# Fitting a minibinder to a DUF7370 family protein

This site on a DUF7370 family protein from Morganellaceae poses a problem of mixed chemistry. Its largely helical surface sets greasy methionine, leucine and aromatic side chains beside charged groups. A binder must cover the former without stripping the latter of water and leaving them unpaired.

Target sequence: MQITLDDVKPMIAELGFTLPDSVLSLLLSQVNAKSGCLEANYDETTQKLLLIYTVVRLASLSGARKDIITERS

Starting minibinder, 86 residues: NLSKTLKELIEKLTFLLEYGNDPEEIIEVLEELKKVLKENGYTVIAEFINVVIDVIKKIPKTGPKNAKEVIKELVEQVIDILSILK

A model of the two together, with the target as the first chain:
């Protein structure tokens, strides 16, 4: 199961934060690479929901940490 | 306000996951969350929850052995997403 930027960007925007598409693509690659573990345990719709959630959660942490890292002194 | 309402509904979901695991009760709370989110303009999150509800409804009580775990995982994901709004 593979998810795309179009699967996650609307929810990220509604949650009120933004990330560059390049960062989101890296997160998508990480999550999509791990999707094989989910395929054994869940149907397709459930797998898609879990993958979308995982990317959104990581993106929310990356957005906050990106700001903190930039201000690091 | 919205943040307080979400917190109360999230607490209900957590309670249902620990106590009963009755999918119909979980669905009722998820329907309320969806309604509240739509009323406050969070239509994409509400649609995500709607898909979660549809998935839970498709799991028959005599279906996959891991039906309880699937429901728990999905509901925990909803809870985590809603915590990001705060």
């Amino acid at each position: 199961m593979q998810i795309t930027l179009d699967d996650v960007k609307p929810m990220i925007a509604e949650l009120g934060f933004t990330l560059p598409d390049s960062v989101l693509s890296l997160l998508l690659s990480q999550v999509n690479a791990k999707s094989g573990c989910l395929e054994a345990n869940y149907d397709e719709t459930t797998q898609k929901l879990l993958l979308i959630y995982t990317v959104v959660r990581l993106a929310s942490l990356s957005g906050a940490r990106k700001d903190i890292i930039t201000e690091r002194s | 306000n919205l943040s307080k309402t979400l917190k109360e509904l999230i607490e209900k979901l957590t309670f249902l996951l620990e106590y009963g695991n009755d999918p119909e009760e979980i669905i009722e709370v998820l329907e309320e969350l969806k309604k509240v989110l739509k009323e406050n303009g969070y239509t994409v999150i509400a649609e995500f929850i709607n898909v979660v509800i549809d998935v839970i409804k498709k799991i028959p009580k005599t279906g996959p052995k891991n039906a309880k775990e699937v429901i728990k995982e999905l509901v925990e994901q909803v809870i985590d997403i809603l915590s990001i709004l705060k």

All structures and binding outcomes here are computed predictions, with no experimental measurement behind them.

The starting binder meets the target mainly through its helices 3 and 4. Each mutant is made from and compared with the reference, the best design so far. Residues belong to the binder unless marked as the target's.

## 1. Q77M, I81E, L85I

Problem: Does this mutant bind the target more tightly than the starting design does?

Solution: No, Q77M with I81E and L85I is predicted to bind far less tightly. In the reference, all three positions lie in helix 4: Q77 rests against target L50 and Y53, I81 against target M11 and Y53, and L85 against target L15. The mutant has no reliable bound structure. Burying the charge of E81 is a plausible cause, and the starting design remains the reference.

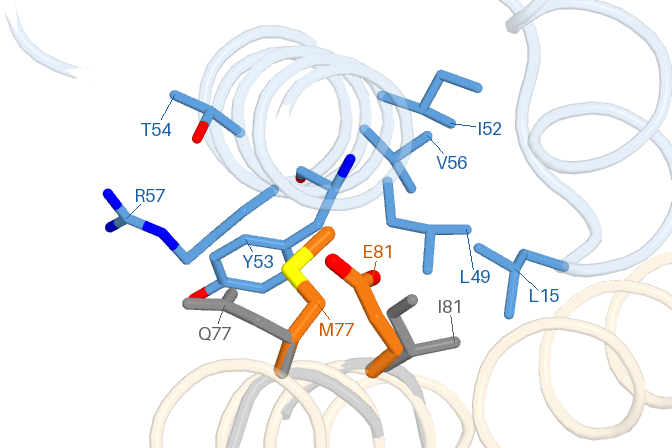
Q77M and I81E overlaid on the reference pose, with old side chains gray, new ones orange and target residues, including L15 and Y53, blue. In every panel, a dashed line is a polar contact in that particular model; the text follows the consensus of the predictions, so the two can differ.

## 2. V44M, I81V, L85M

Problem: Is this set an upgrade over the reference for binding?

Solution: No, V44M with I81V and L85M is a predicted downgrade and is dropped. V44, in helix 3, nestles against target P10, M11 and E14 in the reference, but the mutant cannot be placed with confidence. All three replacements are nonpolar, which suggests that shape matters as well as greasiness.

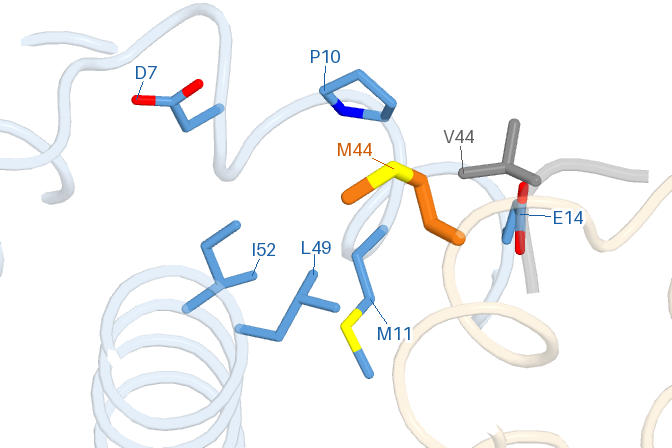
V44M with target P10, M11 and E14.

## 3. T43N, Q77R, I81G, L85Y

Problem: What happens to binding in this mutant?

Solution: With T43N, Q77R, I81G and L85Y, predicted binding falls steeply, so the reference stands. T43, in helix 3, originally makes a backbone hydrogen bond to target E14, and the new contacts are uncertain. Glycine at 81 removes the side chain covering target M11 and Y53 and may loosen helix 4, though the other mutations could share the blame.

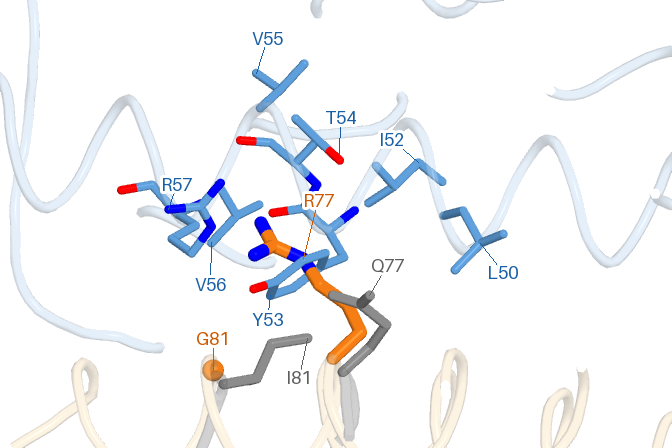
Q77R and I81G overlaid on the reference pose, with target L50, Y53 and R57.

## 4. V70I, Q77P

Problem: How do these mutations alter the interaction between binder and target?

Solution: V70I with Q77P enhances the modelled interaction, making this the reference. In helix 4, residue 70 only grazes target Y42 before and after. P77 keeps glutamine's contact with target Y53 but gives up target L50, while I45 gains contact with target M11. Proline often strains a helix, yet its ring may sit well against tyrosine here. Neither mutation is tested alone.

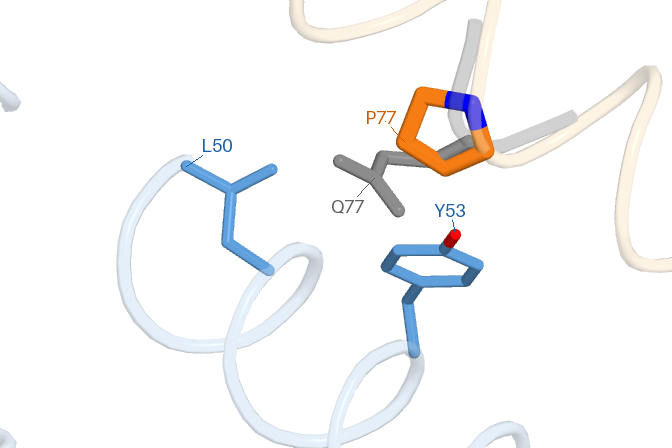
Q77P with target L50 and Y53.

## 5. T43R, V44I, P77M

Problem: Does this mutant bind more tightly than the reference does?

Solution: No, T43R with V44I and P77M is predicted to bind about as tightly, and is not adopted. Positions 43 and 44 keep their backbone hydrogen bonds to target E14, which need no particular side chain. M77 reaches target L49 and L50 as well as Y53, but I45 loses target M11. Gain and loss may cancel.

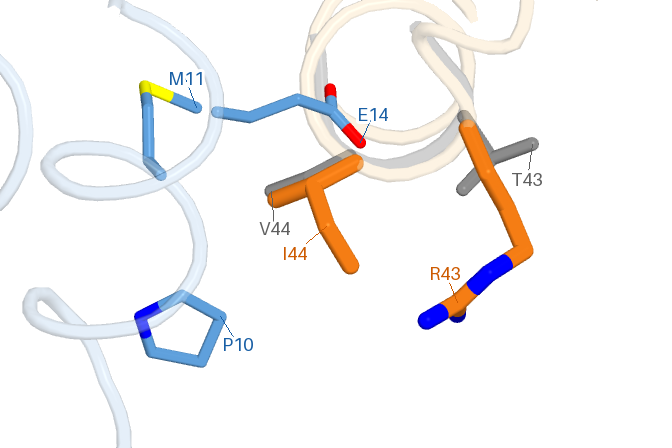
V44I and T43R with target P10, M11 and E14.

## 6. V44I, D80E

Problem: Is this pair an upgrade for binding?

Solution: No, V44I with D80E is a predicted downgrade and is set aside. I44 keeps valine's contacts, and E80 in helix 4 touches and hydrogen-bonds to target Y53 just as aspartate does. I45 loses target M11, but that also happens without a net penalty in mutant 5, which shares V44I. Suspicion falls on the longer E80, although its contacts do not explain the decline.

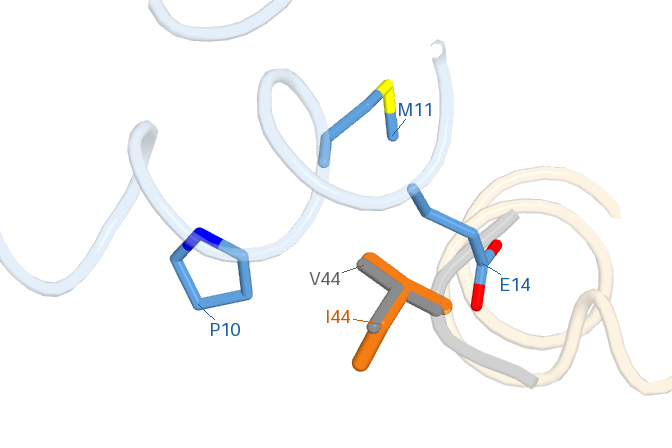
V44I with target P10, M11 and E14.

## 7. I45T, L85I

Problem: What happens to binding with these two mutations?

Solution: With I45T and L85I, binding is expected to drop sharply, and neither is kept. In the reference, I45 of helix 3 lies against target M11 and L15, and L85 also meets target L15. No dependable pose emerges for the mutant. Threonine's polarity or isoleucine's branching near the backbone could spoil this nonpolar cluster.

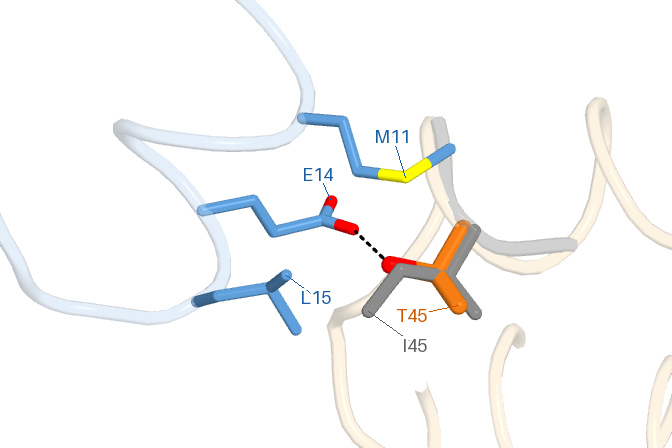
I45T with target M11, E14 and L15.

## 8. N1S, K4R, F48Y, N50Q

Problem: How does this set alter the interaction?

Solution: Together, N1S, K4R, F48Y and N50Q enhance the predicted interaction, and all are carried forward. Y48, in helix 3, retains phenylalanine's packing against target M11, L49 and I52 and adds a hydrogen bond to the backbone of target L49. The other three positions make no lasting target contact before or after. The new bond is a tempting explanation, but this mutant does not isolate it.

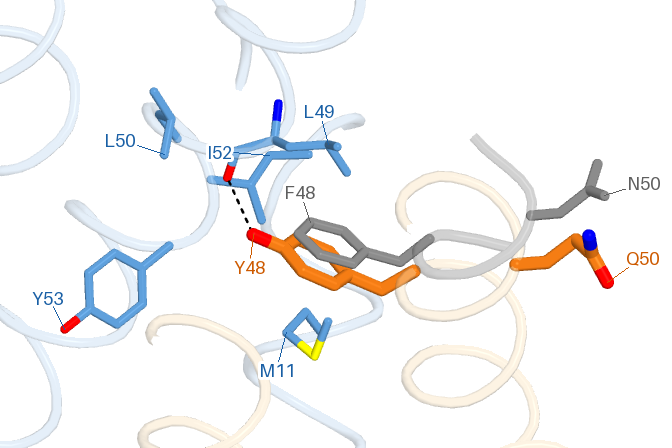
F48Y and N50Q with target M11, L49 and I52.

## 9. E69R, E73D, D80G

Problem: Does this helix 4 mutant bind more tightly than the reference does?

Solution: Yes, E69R with E73D and D80G is predicted to bind more tightly and becomes the reference. The shorter D73 keeps the hydrogen bond to target Y42 and now also leans against that residue. G80 surrenders the hydrogen bond to target Y53 and scarcely reaches it, while neither residue at 69 has a steady partner. A closer fit at target Y42 may help, as may removing negative charge opposite an acidic target.

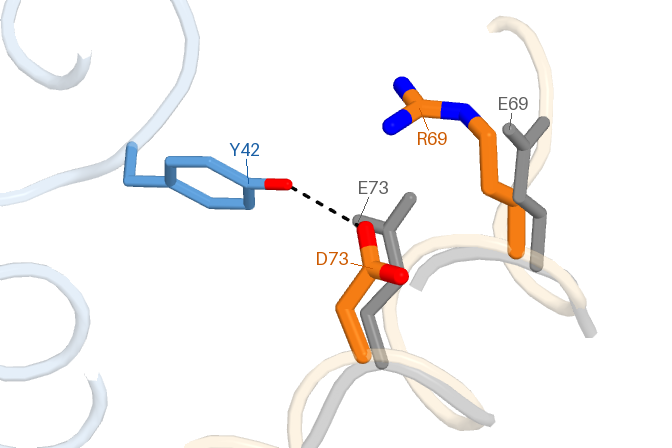
E73D and E69R with target Y42.

## 10. I45G, D73R, G80L, L85F

Problem: Is this combination an upgrade for binding?

Solution: No, I45G with D73R, G80L and L85F is a large predicted downgrade, leaving the reference unchanged. The mutations disturb I45 on target M11, D73 on target Y42 and L85 on target L15, and add bulk at 80 near target Y53. Without a trustworthy pose, a cavity at 45 and crowding elsewhere both remain possible.

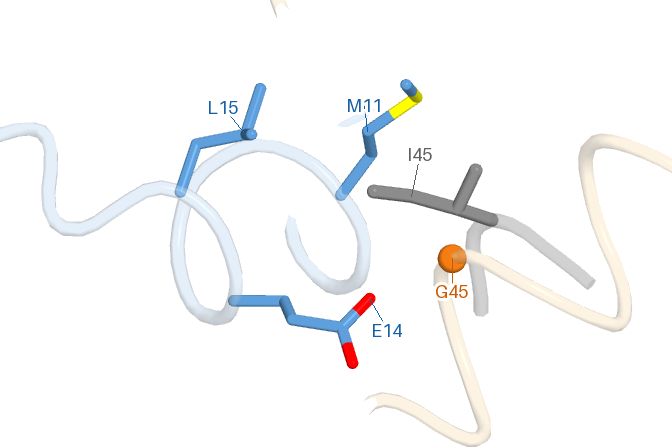
I45G with target M11, E14 and L15.

## 11. K58R, K86L

Problem: What happens to binding when these lysines are replaced?

Solution: With K58R and K86L, predicted binding goes up, and both enter the reference. K58, in helix 3, has no stable target partner, whereas R58 forms a salt bridge with target D43. Arginine's broad, far-reaching charged group suits a carboxylate. Terminal residue 86 makes no steady contact either way, so the bridge is the likelier cause, though K86L may contribute.

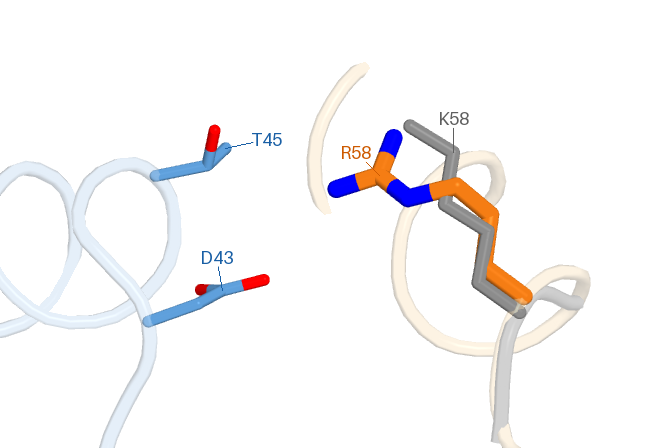
K58R with target D43 and T45.

## 12. E18R, Y48F

Problem: How does this pair alter the interaction?

Solution: E18R with Y48F leaves the modelled interaction essentially unaltered, so the reference stays. Position 18, in helix 1, engages the target in neither form. F48 loses the hydrogen bond to the target's L49 backbone but still covers target M11, L49 and I52. The ring therefore seems more important than the hydroxyl, which weakens the tempting explanation for mutant 8.

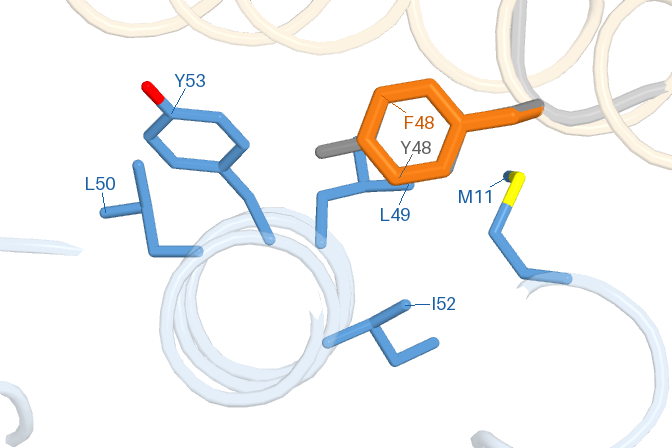
Y48F with target M11, L49 and I52.

## 13. Y42I, I45E, V52M

Problem: Does this mutant hold the target more tightly than the reference does?

Solution: No, Y42I with I45E and V52M is predicted to hold it far less tightly and is discarded. In the reference, the binder's loop residue Y42 rests on target E14, I45 meets target M11 and E14, and V52 in helix 3 brushes target L49. The mutant's placement is uncertain. E45 may repel target E14, and M52 may be too bulky.

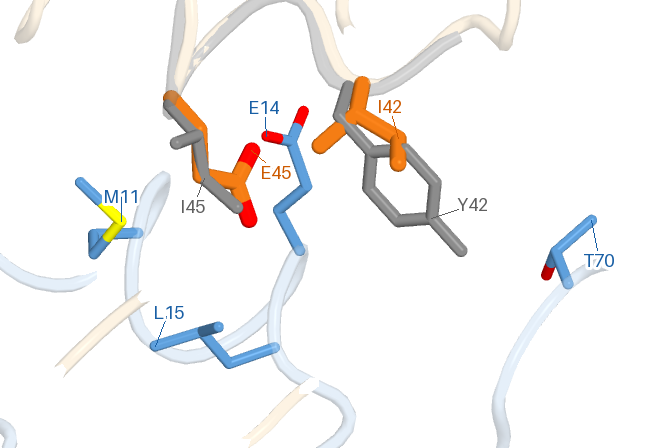
I45E and Y42I overlaid on the reference pose, with target M11, E14 and L15.

## 14. E28K, I45T

Problem: Is this pair an upgrade over the reference?

Solution: No, E28K with I45T is a sideways move in predicted binding and is not retained. Position 28, in helix 2, has no steady target contact in either design. The binder's T45 keeps the backbone bond to target E14 and trades packing against target M11 for another hydrogen bond to that glutamate. V52 also settles against target L49. This tolerance points toward L85I as the trouble in mutant 7, although the reference has since changed.

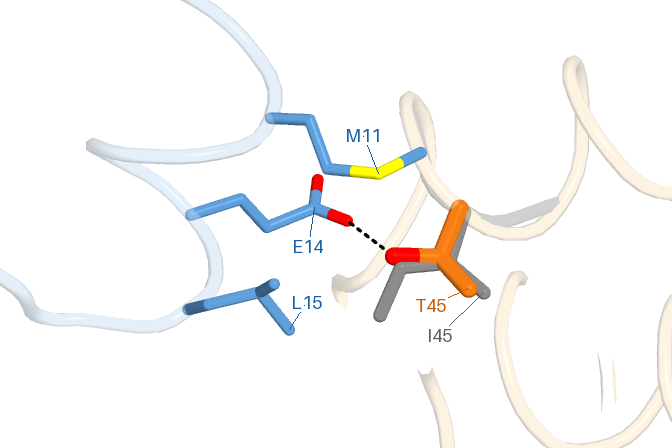
I45T with target M11, E14 and L15.

## 15. I45T, S83K

Problem: What happens to binding in this mutant?

Solution: With I45T and S83K, predicted binding roughly stays put, as does the reference. Threonine again exchanges contact with target M11 for a hydrogen bond to target E14, apparently an even trade. Position 83, in helix 4, finds no lasting partner as serine or lysine, and I84 loses contact with target L15 at no evident net cost.

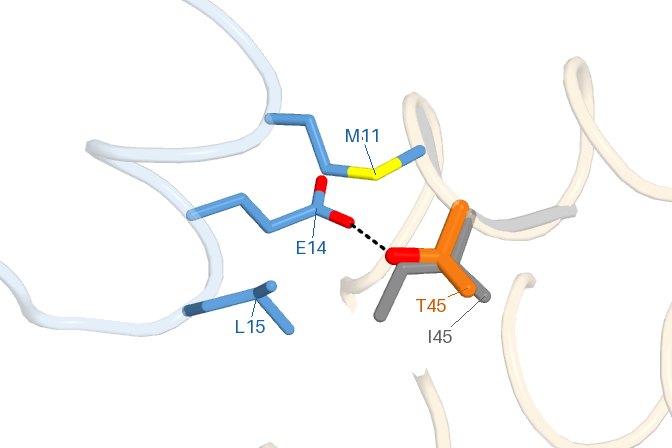
I45T beside target M11, E14 and L15.

## 16. V44L, I81A

Problem: How do these mutations alter the interaction?

Solution: V44L with I81A greatly diminishes the predicted interaction, and both are rejected. In the reference, V44 fits against target P10, M11 and E14, while I81 spans target M11, L15 and Y53. The mutant yields no convincing complex. Alanine is probably too short to fill that space, and leucine may fit poorly at 44.

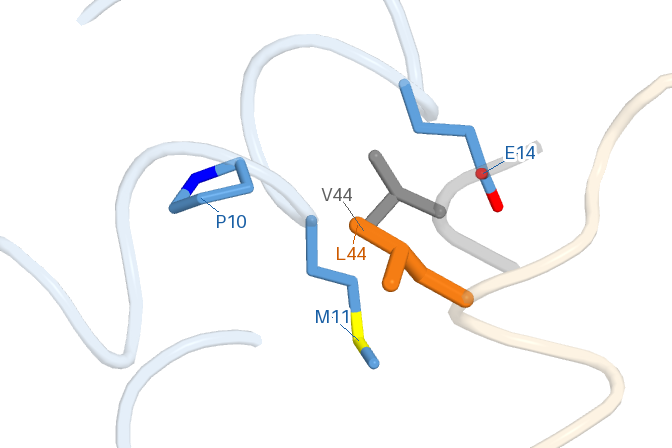
V44L with target P10, M11 and E14.

## 17. T43I, V52P, R58Q, P77Y

Problem: Does this mutant bind more tightly than the reference does?

Solution: No, T43I with V52P, R58Q and P77Y is expected to bind far less tightly, so the reference holds. No reliable pose shows why. Proline at 52 may distort helix 3, neutral Q58 cannot form the salt bridge with target D43, and tyrosine adds bulk where P77 meets target Y53.

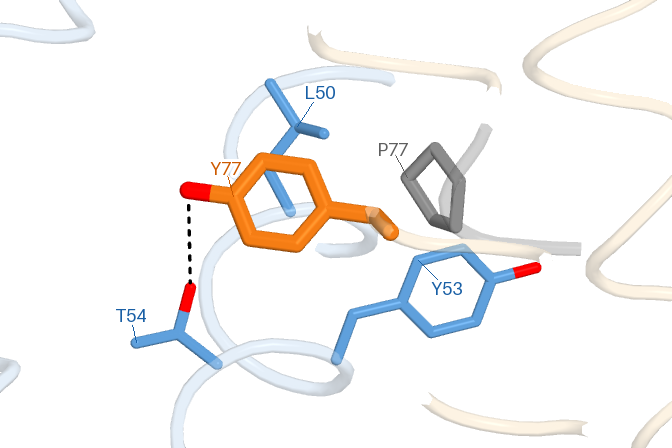
P77Y with target L50, Y53 and T54.

## 18. I45T, V52L

Problem: Is this combination an upgrade for binding?

Solution: No, I45T with V52L is a large predicted downgrade and is not kept. Threonine makes its familiar trade, while L52 presses on target L49, which valine only skims. Y48 swaps its hydrogen bond to target L49 for bonds to target D7 and Y53, V55 slides from target T45 to T46, and D73 loses its bond to target Y42. Since mutants 14 and 15 tolerate I45T, the larger leucine probably pushes the interface out of register.

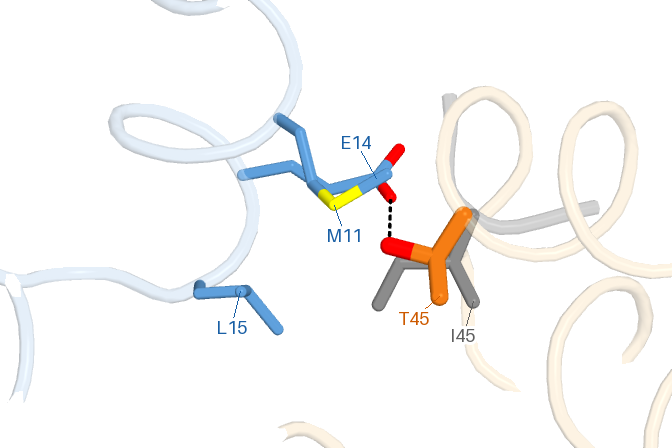
I45T alongside target M11, E14 and L15.

## The resulting design

The best design is mutant 11, predicted to bind far better than the start, with a confidently modelled interface. It carries N1S, K4R, F48Y, N50Q, K58R, E69R, V70I, E73D, Q77P, D80G and K86L.

Final sequence: SLSRTLKELIEKLTFLLEYGNDPEEIIEVLEELKKVLKENGYTVIAEYIQVVIDVIKRIPKTGPKNAKRIIKDLVEPVIGILSILL

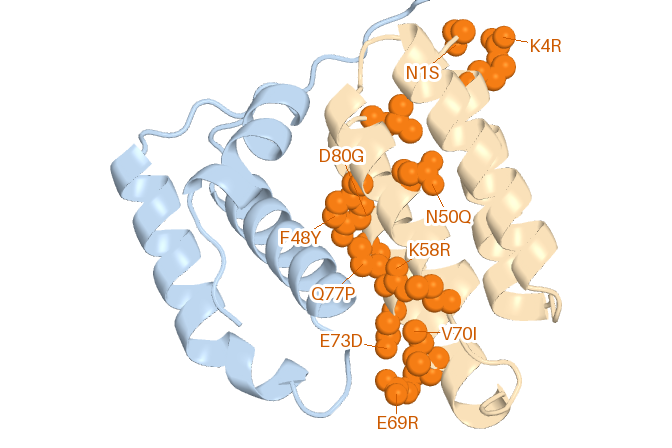
The final complex, with the target pale blue, the binder pale orange and side chains that differ from the start as orange spheres.

## What this target wants

The predictions favor a nonpolar center with closely fitted shapes. That means valine or possibly isoleucine at 44, an aromatic ring at 48 over target M11, L49 and I52, and I81, I84 and L85 around target L15. Position 77 accommodates proline or methionine against target Y53, and glycine suffices at 80.

Around that center, they favor polar partners: backbone hydrogen bonds from positions 43 to 45 to target E14, arginine at 58 for target D43, and R69 and D73, which both hydrogen-bond to target Y42 in the final model. Position 45 takes isoleucine or, in some combinations, threonine.

They disfavor shrinking or charging I81, replacing L85, putting glycine or glutamate at 45, and placing proline or a larger side chain at 52. Each of these is tried alongside other mutations, so the warnings are inferences from the combinations that fare poorly.